A phenylalanine on a β-strand sits at the center of this binding site, with acidic side chains and a cluster of leucines nearby. The target is glycine cleavage system H protein from Crossiella, possibly just one domain of it, and the binder is a nanobody, followed here through a ranked series of variants. All structures and outcomes are computational estimates, and none has been measured.

Target sequence: MFVDFQTLRFTRDHTWVRHRGDTLRVGLTDVLTRGLTDLVEVGLPPLGGDVHLLAPCGFLATRTWFGDLFAPMSGLVVERNERLFDDPGLIVRDPYDTGWLFEIRTTGDPLLDTLDGADYLELVSQVP

Starting nanobody: QVQLVESGGALVQPGGSLRLSCAASGFISSIIGTRWYRQAPGKEREWVAGIYPQYDSISYEDSVKGRFTISRDDARNTVYLQMNSLKPEDTAVYYCAAIPPGGSLLRQSPTYWGQGTQVTVSS

In silico complex, binder last:
């Protein structure tokens, strides 16, 4: 699947954000997900709840490790990808399409502390 | 800072049922969820089920779906694992683990473990 990185915003925590009218869809980049070969659980923010910029809002877990999900911006959760509760592997197999996490409606500037595609690609290409 | 005590393990016949308990004490306000694991002799510890109340999330390993049910009692700070239709391959020491916030993706978070409770399924 071709992904147009010019239409996405990114965070340093390897999340992507796509505009969908007046809402924003959130997912994880393949840079992060390629290392999640045994993903067995996902926690997503509750529908109708608030998330806050760069605050923990969920989790991912394999059989051996656990990590927080961070919200890429503040907003109200209006949709969740319910397929992930039965098939969390979608996050790894198709991170930019069917592996999306949740959608929010924001009241602030959605671009604050996010990167465009060019800046994100530069970030992930810098290997010490 | 978090102590966990499992109980309820026993010897049962195939097809039988057991309910395991995981009682938590200490600084439990920092926990986002509880997982059950099991370890059969000579095998690696494997994940069985998890419950994460603040995310309204419950999940099960495929081999136990439909047979095991995880639940909690907040008043007693206890998580339960109801095990039905038990099979010989369910024989293991069962552990509960408390999950704190992880902080960052790609980083293994510390967890707190109980001592385990033995479940044996045999005729």
């Amino acid at each position: 699947m071709f992904v147009d990185f010019q239409t996405l915003r990114f965070t340093r925590d390897h999340t992507w954000v796509r505009h969908r009218g007046d809402t924003l869809r959130v997912g994880l980049t393949d840079v992060l997900t390629r290392g999640l070969t045994d993903l067995v659980e996902v926690g997503l923010p509750p529908l109708g709840g608030d998330v806050h910029l760069l605050a923990p809002c969920g989790f991912l877990a394999t059989r051996t490790w656990f990590g927080d999900l961070f919200a890429p911006m503040s907003g109200l959760v209006v949709e969740r990808n319910e397929r992930l509760f039965d098939d969390p592997g979608l996050i790894v197999r198709d991170p930019y399409d069917t592996g999306w996490l949740f959608e929010i409606r924001t009241t602030g500037d959605p671009l604050l502390d996010t990167l465009d595609g060019a800046d994100y690609l530069e970030l992930v290409s810098q290997v010490p | 800072q978090v102590q966990l005590v499992e109980s309820g393990g026993a010897l049962v016949q195939p097809g039988g049922s057991l309910r395991l308990s995981c009682a938590a004490s200490g600084f439990i306000s920092s926990i986002i969820g509880t997982r059950w694991y099991r370890q059969a002799p000579g095998k690696e510890r494997e994940w069985v089920a998890g419950i994460y109340p603040q995310y309204d999330s419950i999940s099960y390993e495929d081999s136990v779906k439909g047979r095991f049910t995880i639940s909690r009692d907040d008043a007693r700070n206890t998580v339960y694992l109801q095990m039905n239709s038990l099979k010989p391959e369910d024989t293991a020491v069962y552990y509960c683990a408390a999950i704190p916030p992880g902080g960052s993706l790609l980083r293994q978070s510390p967890t707190y473990w109980g001592q385990g409770t033995q479940v044996t399924v045999s005729s």

Numbering runs sequentially along each chain rather than by an antibody scheme. That phenylalanine is target F66, which all three binding loops touch in the starting model. CDR1 and CDR2 also meet target E41, while CDR3 lies along the strand carrying target W65 through L69. Each variant is made from the best design so far and compared with it.

What happens with Y52K and P101Y together? In CDR2, Y52 hydrogen-bonds to target E41 and rests against E41, F59 and F66. In CDR3, P101 only grazes target D68.

Result: The variant ranks lower. It has no reliable modelled pose, and neither edit can be blamed alone.

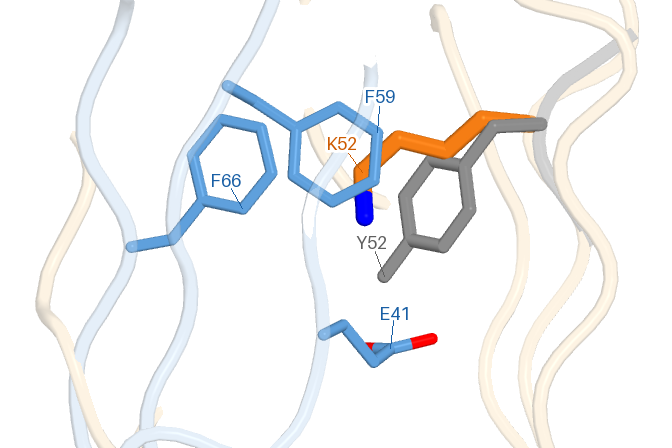
Y52K is overlaid on the earlier pose near target E41, F59 and F66, with the old side chain gray, the new one orange and target residues blue. Each close-up shows one of several predicted models, with close polar atoms joined by dashes; only those that persist from model to model count as bonds in the text.

How does Y52I fare alone? It replaces the same tyrosine, whose hydroxyl can bond to target E41, with a branched hydrocarbon.

Result: The edit is expected to hurt. No clear binding arrangement emerges, so the contacts cannot say why.

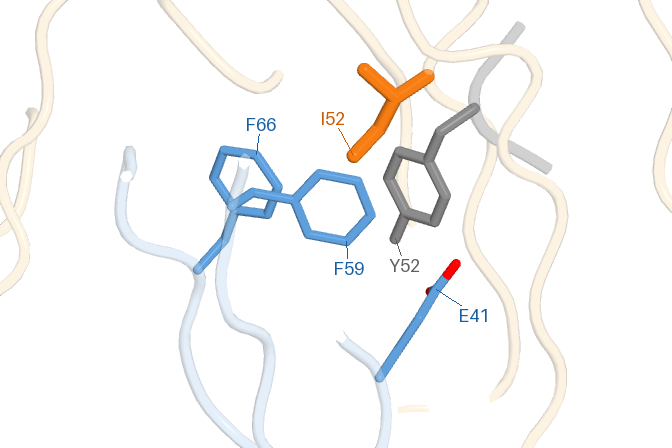
Y52I is shown with target E41, F59 and F66.

What about P101L with G102R in CDR3? P101 lies at the edge of target D68, and G102 hydrogen-bonds to that aspartate through its backbone.

Result: The modelled interface improves, and both edits are carried forward. L101 meets target P56, while R102 keeps the backbone bond and leans on target F66. Binder R35 and Y37 gain bonds to the backbone of target R63, and binder L105 pairs its backbone with that of target D68. The loop may be seated better, though the credit cannot be divided.

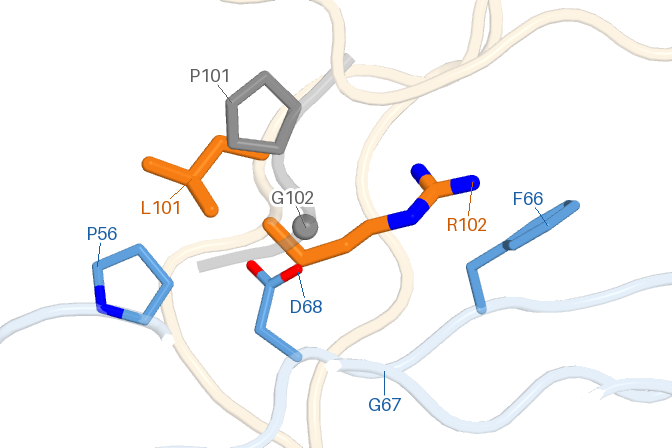
G102R and P101L are shown with target P56, F66, G67 and D68.

How does this design respond to Y52V? Valine is much smaller than the tyrosine that spans target E41, F59 and F66.

Result: It ranks far lower, with no dependable pose. Losing the tyrosine's contacts seems costly in this particular background.

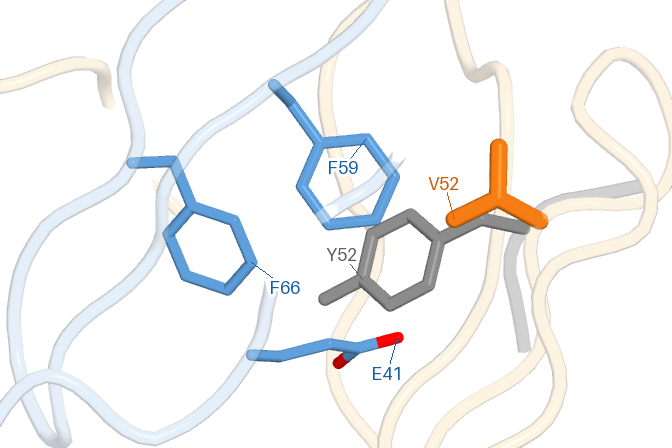
Y52V is shown beside target E41, F59 and F66.

What does L101S do? It exchanges the leucine resting on target P56 for a small polar residue.

Result: The edit is predicted to be neutral and is not kept. S101 hydrogen-bonds to target D68, while binder L105 loses its backbone bond to the same residue. The gains and losses may roughly cancel.

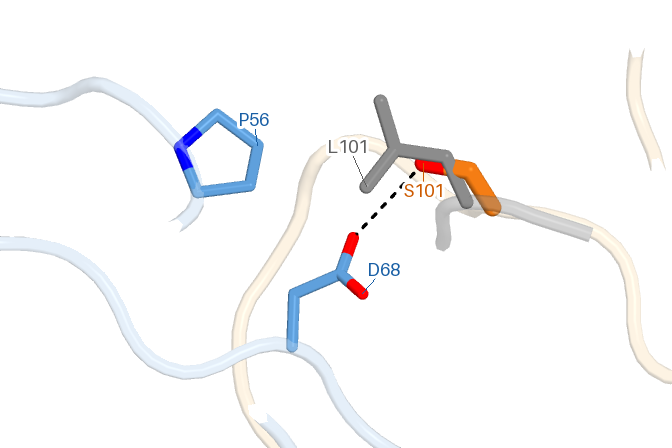
L101S is shown with target P56 and D68.

And if Y52V and L101S are combined? This removes both the ring against target E41, F59 and F66 and the leucine against target P56.

Result: The pair underperforms badly in silico and cannot be placed with confidence. Given the two single edits, Y52V is the likelier cause.

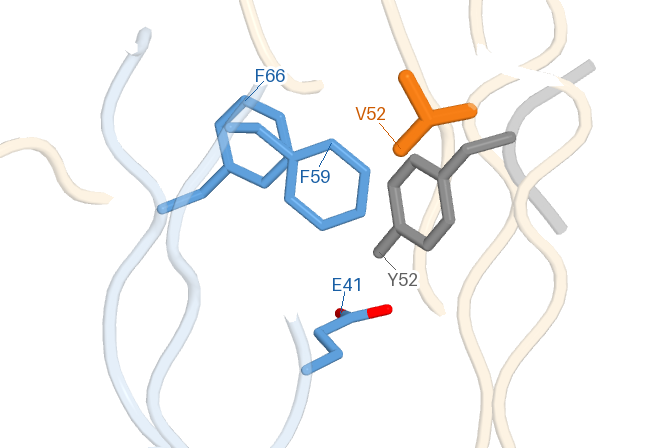
The Y52V edit is shown with target E41, F59 and F66.

What comes of P100L with R102G? In CDR3, P100 has no steady partner on the target. R102, which returns to glycine, touches target F66 and bonds to D68 through its backbone.

Result: The variant ranks higher and becomes the best design so far. L100 only brushes target D68, and G102 retains the backbone bond. Binder L106 gains contact with target H14, and binder Q108 bonds to the backbone of target F66, while binder R35 and Y55 let go of target R63 and G43, respectively. Removing a proline and restoring a glycine may give the loop freedom to settle along the strand.

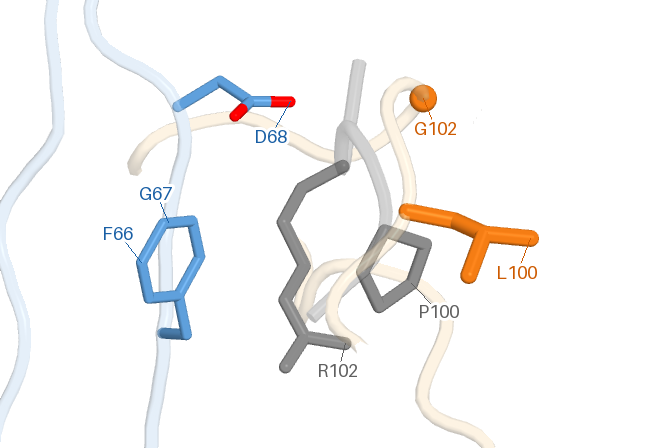
R102G and P100L are shown with target F66, G67 and D68.

How does S104W play out? This small CDR3 serine lightly touches target W65, G67, D68 and F70.

Result: The modelled interface deteriorates sharply. W104 lies against target F70, but neighboring binder L105 loses target L28, L60 and G67. The bulky ring probably pulls that leucine from its hydrophobic seat.

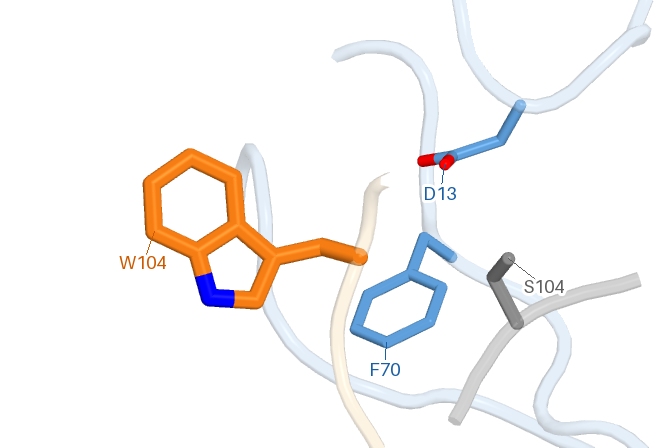
S104W is shown near target D13 and F70, with the old binder overlaid on the new pose.

What follows from I32M and R35K in CDR1? Binder I32 sits against target F66. R35 forms a salt bridge with target E41 and a hydrogen bond to the backbone of T62.

Result: The pair is predicted to be strongly deleterious, and its pose is uncertain. Lysine keeps the charge but may lack the reach and hydrogen-bond donors to serve both partners. I32M could also contribute.

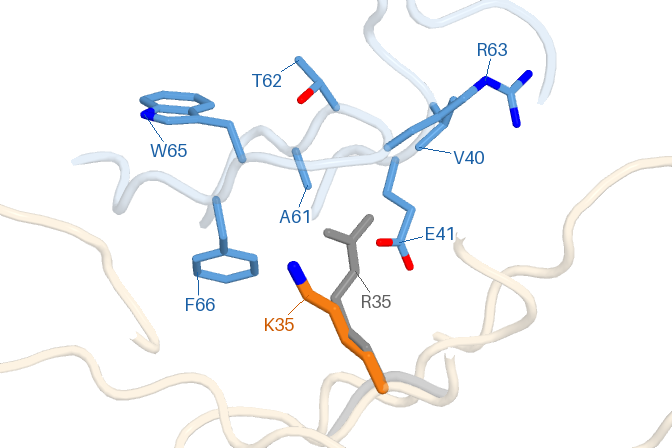
R35K is overlaid on the earlier pose among target V40, E41, A61, T62, R63, W65 and F66.

Where do L105M and Q108V leave CDR3? L105 nestles among target L28, L32, L60, W65, G67, D68 and L69, and shares a backbone bond with D68. Q108 touches target W65 and bonds to the backbone of F66.

Result: The variant ranks far below the best design so far. M105 contacts target D13, L69 and F70, away from most of the leucine cluster. V108 keeps target W65 but loses the hydrogen bond, and binder L106 shifts from target H14 to L32. Poorer burial, the missing bond or both could be responsible.

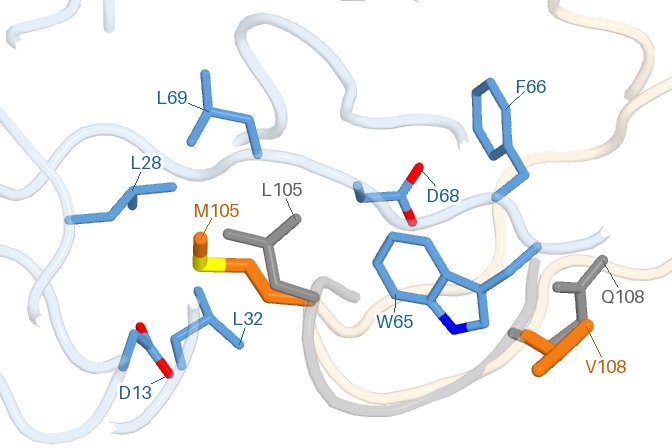
L105M and Q108V are shown with target D13, L28, L32, W65, F66, D68 and L69.

What is the effect of Y55M with R107V? In CDR2, Y55 covers target C57, G58 and F59. In CDR3, R107 just skims target W65 and F66.

Result: These edits are expected to hurt considerably, and no convincing pose appears. A flat ring may suit the backbone around a glycine better than a flexible chain does, but Y55M is not tested alone.

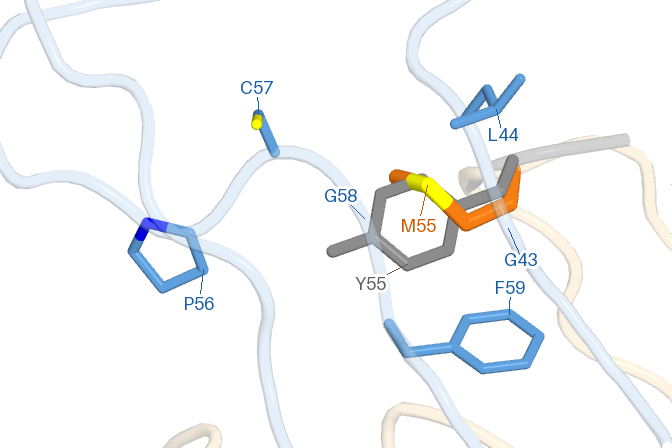
Y55M is shown with target G43, L44, P56, C57, G58 and F59.

How about S57F with G102H? Binder S57, in CDR2, rests on target F59, and the backbone of G102 bonds to target D68.

Result: The variant heavily underperforms in silico and lacks a trustworthy pose. Position 102 accommodates arginine in an earlier design, so crowding by binder F57 is plausible, though histidine may also fit poorly.

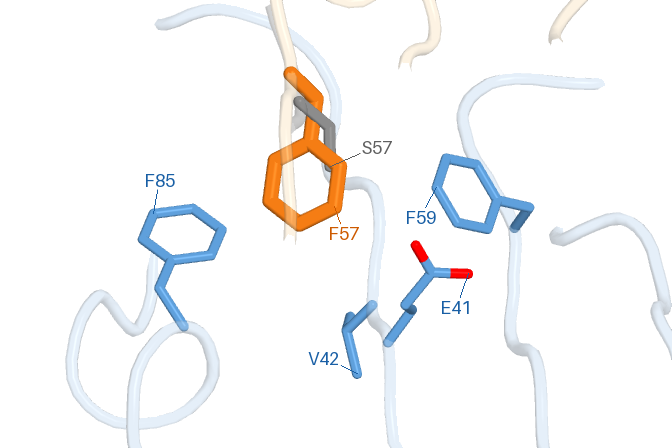
S57F is shown with target E41, V42, F59 and F85.

What does Y52V do with L100 and G102 in place? The tyrosine still bonds to target E41 and contacts E41, F59 and F66.

Result: This time the edit is predicted to be beneficial, and it is kept. V52 gives up target E41 but holds F59 and F66. Binder Y55 regains target G43, and binder S104 settles against target F70. Meanwhile, binder L101 leaves target P56, and G102 and G103 lose their bonds to target D68. These contacts do not readily explain the reversal, but it suggests that what suits position 52 depends on CDR3, perhaps because both loops meet at target F66.

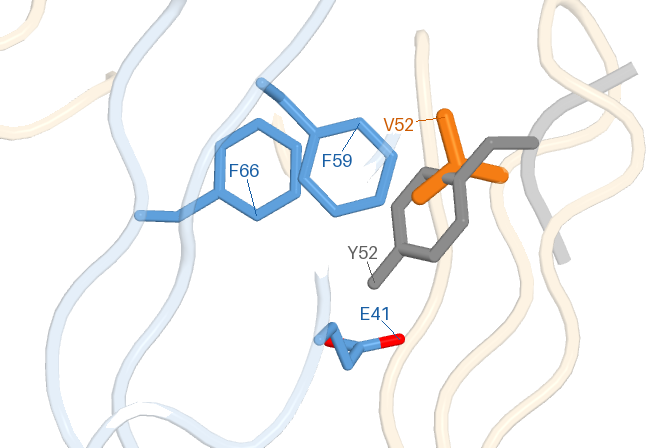
Y52V is shown alongside target E41, F59 and F66.

How do R35Q and Y55I fare together? R35 links target E41 with the T62 backbone. Y55 now lies across target G43, C57, G58 and F59 and bonds to the G58 backbone.

Result: The modelled interface deteriorates greatly, leaving no well-defined pose. Glutamine cannot form a salt bridge, and isoleucine has neither ring nor hydroxyl, so either loss may matter.

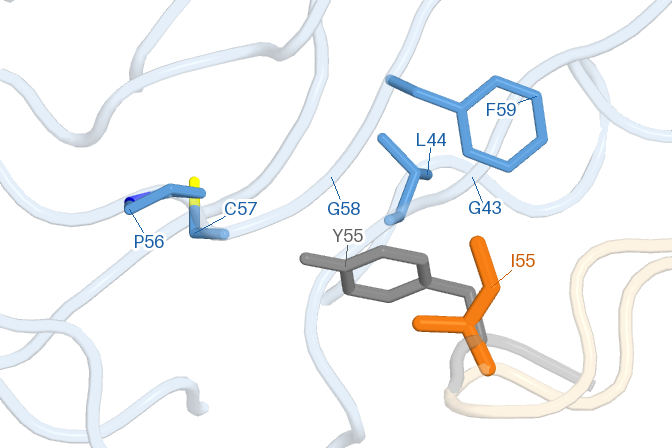
Y55I is overlaid on the earlier pose beside target G43, L44, P56, C57, G58 and F59.

What happens when R35K accompanies G103L? R35 holds target E41 and the T62 backbone, while G103 in CDR3 makes only glancing contact with target D68 and F70.

Result: The variant ranks far lower, and its placement is unresolved. Every variant replacing R35 fares poorly, which points to the arginine, although each carries a second edit. Here leucine could also restrict the loop.

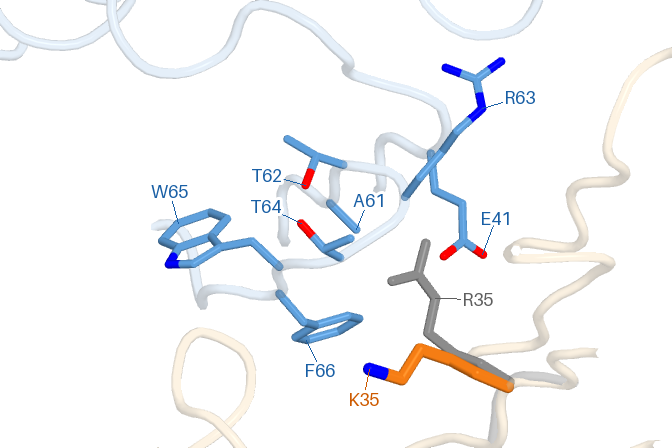
R35K is overlaid on the earlier pose with target E41, A61, T62, R63, T64, W65 and F66.

The best design overall carries Y52V, P100L and P101L, with position 102 back at glycine. It ranks far higher than the start, and its predicted interface is moderately confident.

Final nanobody: QVQLVESGGALVQPGGSLRLSCAASGFISSIIGTRWYRQAPGKEREWVAGIVPQYDSISYEDSVKGRFTISRDDARNTVYLQMNSLKPEDTAVYYCAAILLGGSLLRQSPTYWGQGTQVTVSS

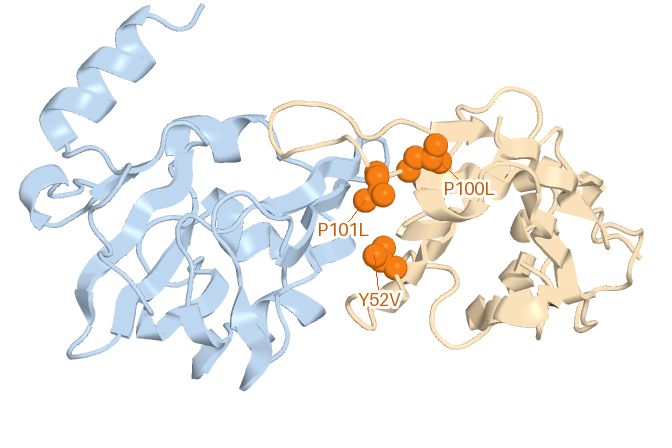
The final complex shows the target in pale blue and the binder in pale orange, with side chains that differ from the start as orange spheres.

Against this target, the predictions favor surrounding F66 with hydrophobic side chains, here binder I32, V52 and I99. They favor a leucine at binder position 105 reaching into the target's leucine cluster, with binder L105, Q108 and S109 hydrogen-bonding to the target's strand backbone. They also favor arginine at binder position 35 for target E41 and T62, and tyrosine at 55 over target G58, though the preferences at 35, 55, 105 and 108 rest on paired edits. The framework adds contacts that no variant tests, with binder Y37, W47 and E61 gathered around target R63.

The higher-ranking CDR3 has no proline at 100 or 101. The predictions argue against tryptophan at 104 and, less certainly, against bulk at binder positions 57 and 103. Position 52 is best judged together with CDR3, since valine outranks tyrosine there only once L100 and G102 are in place.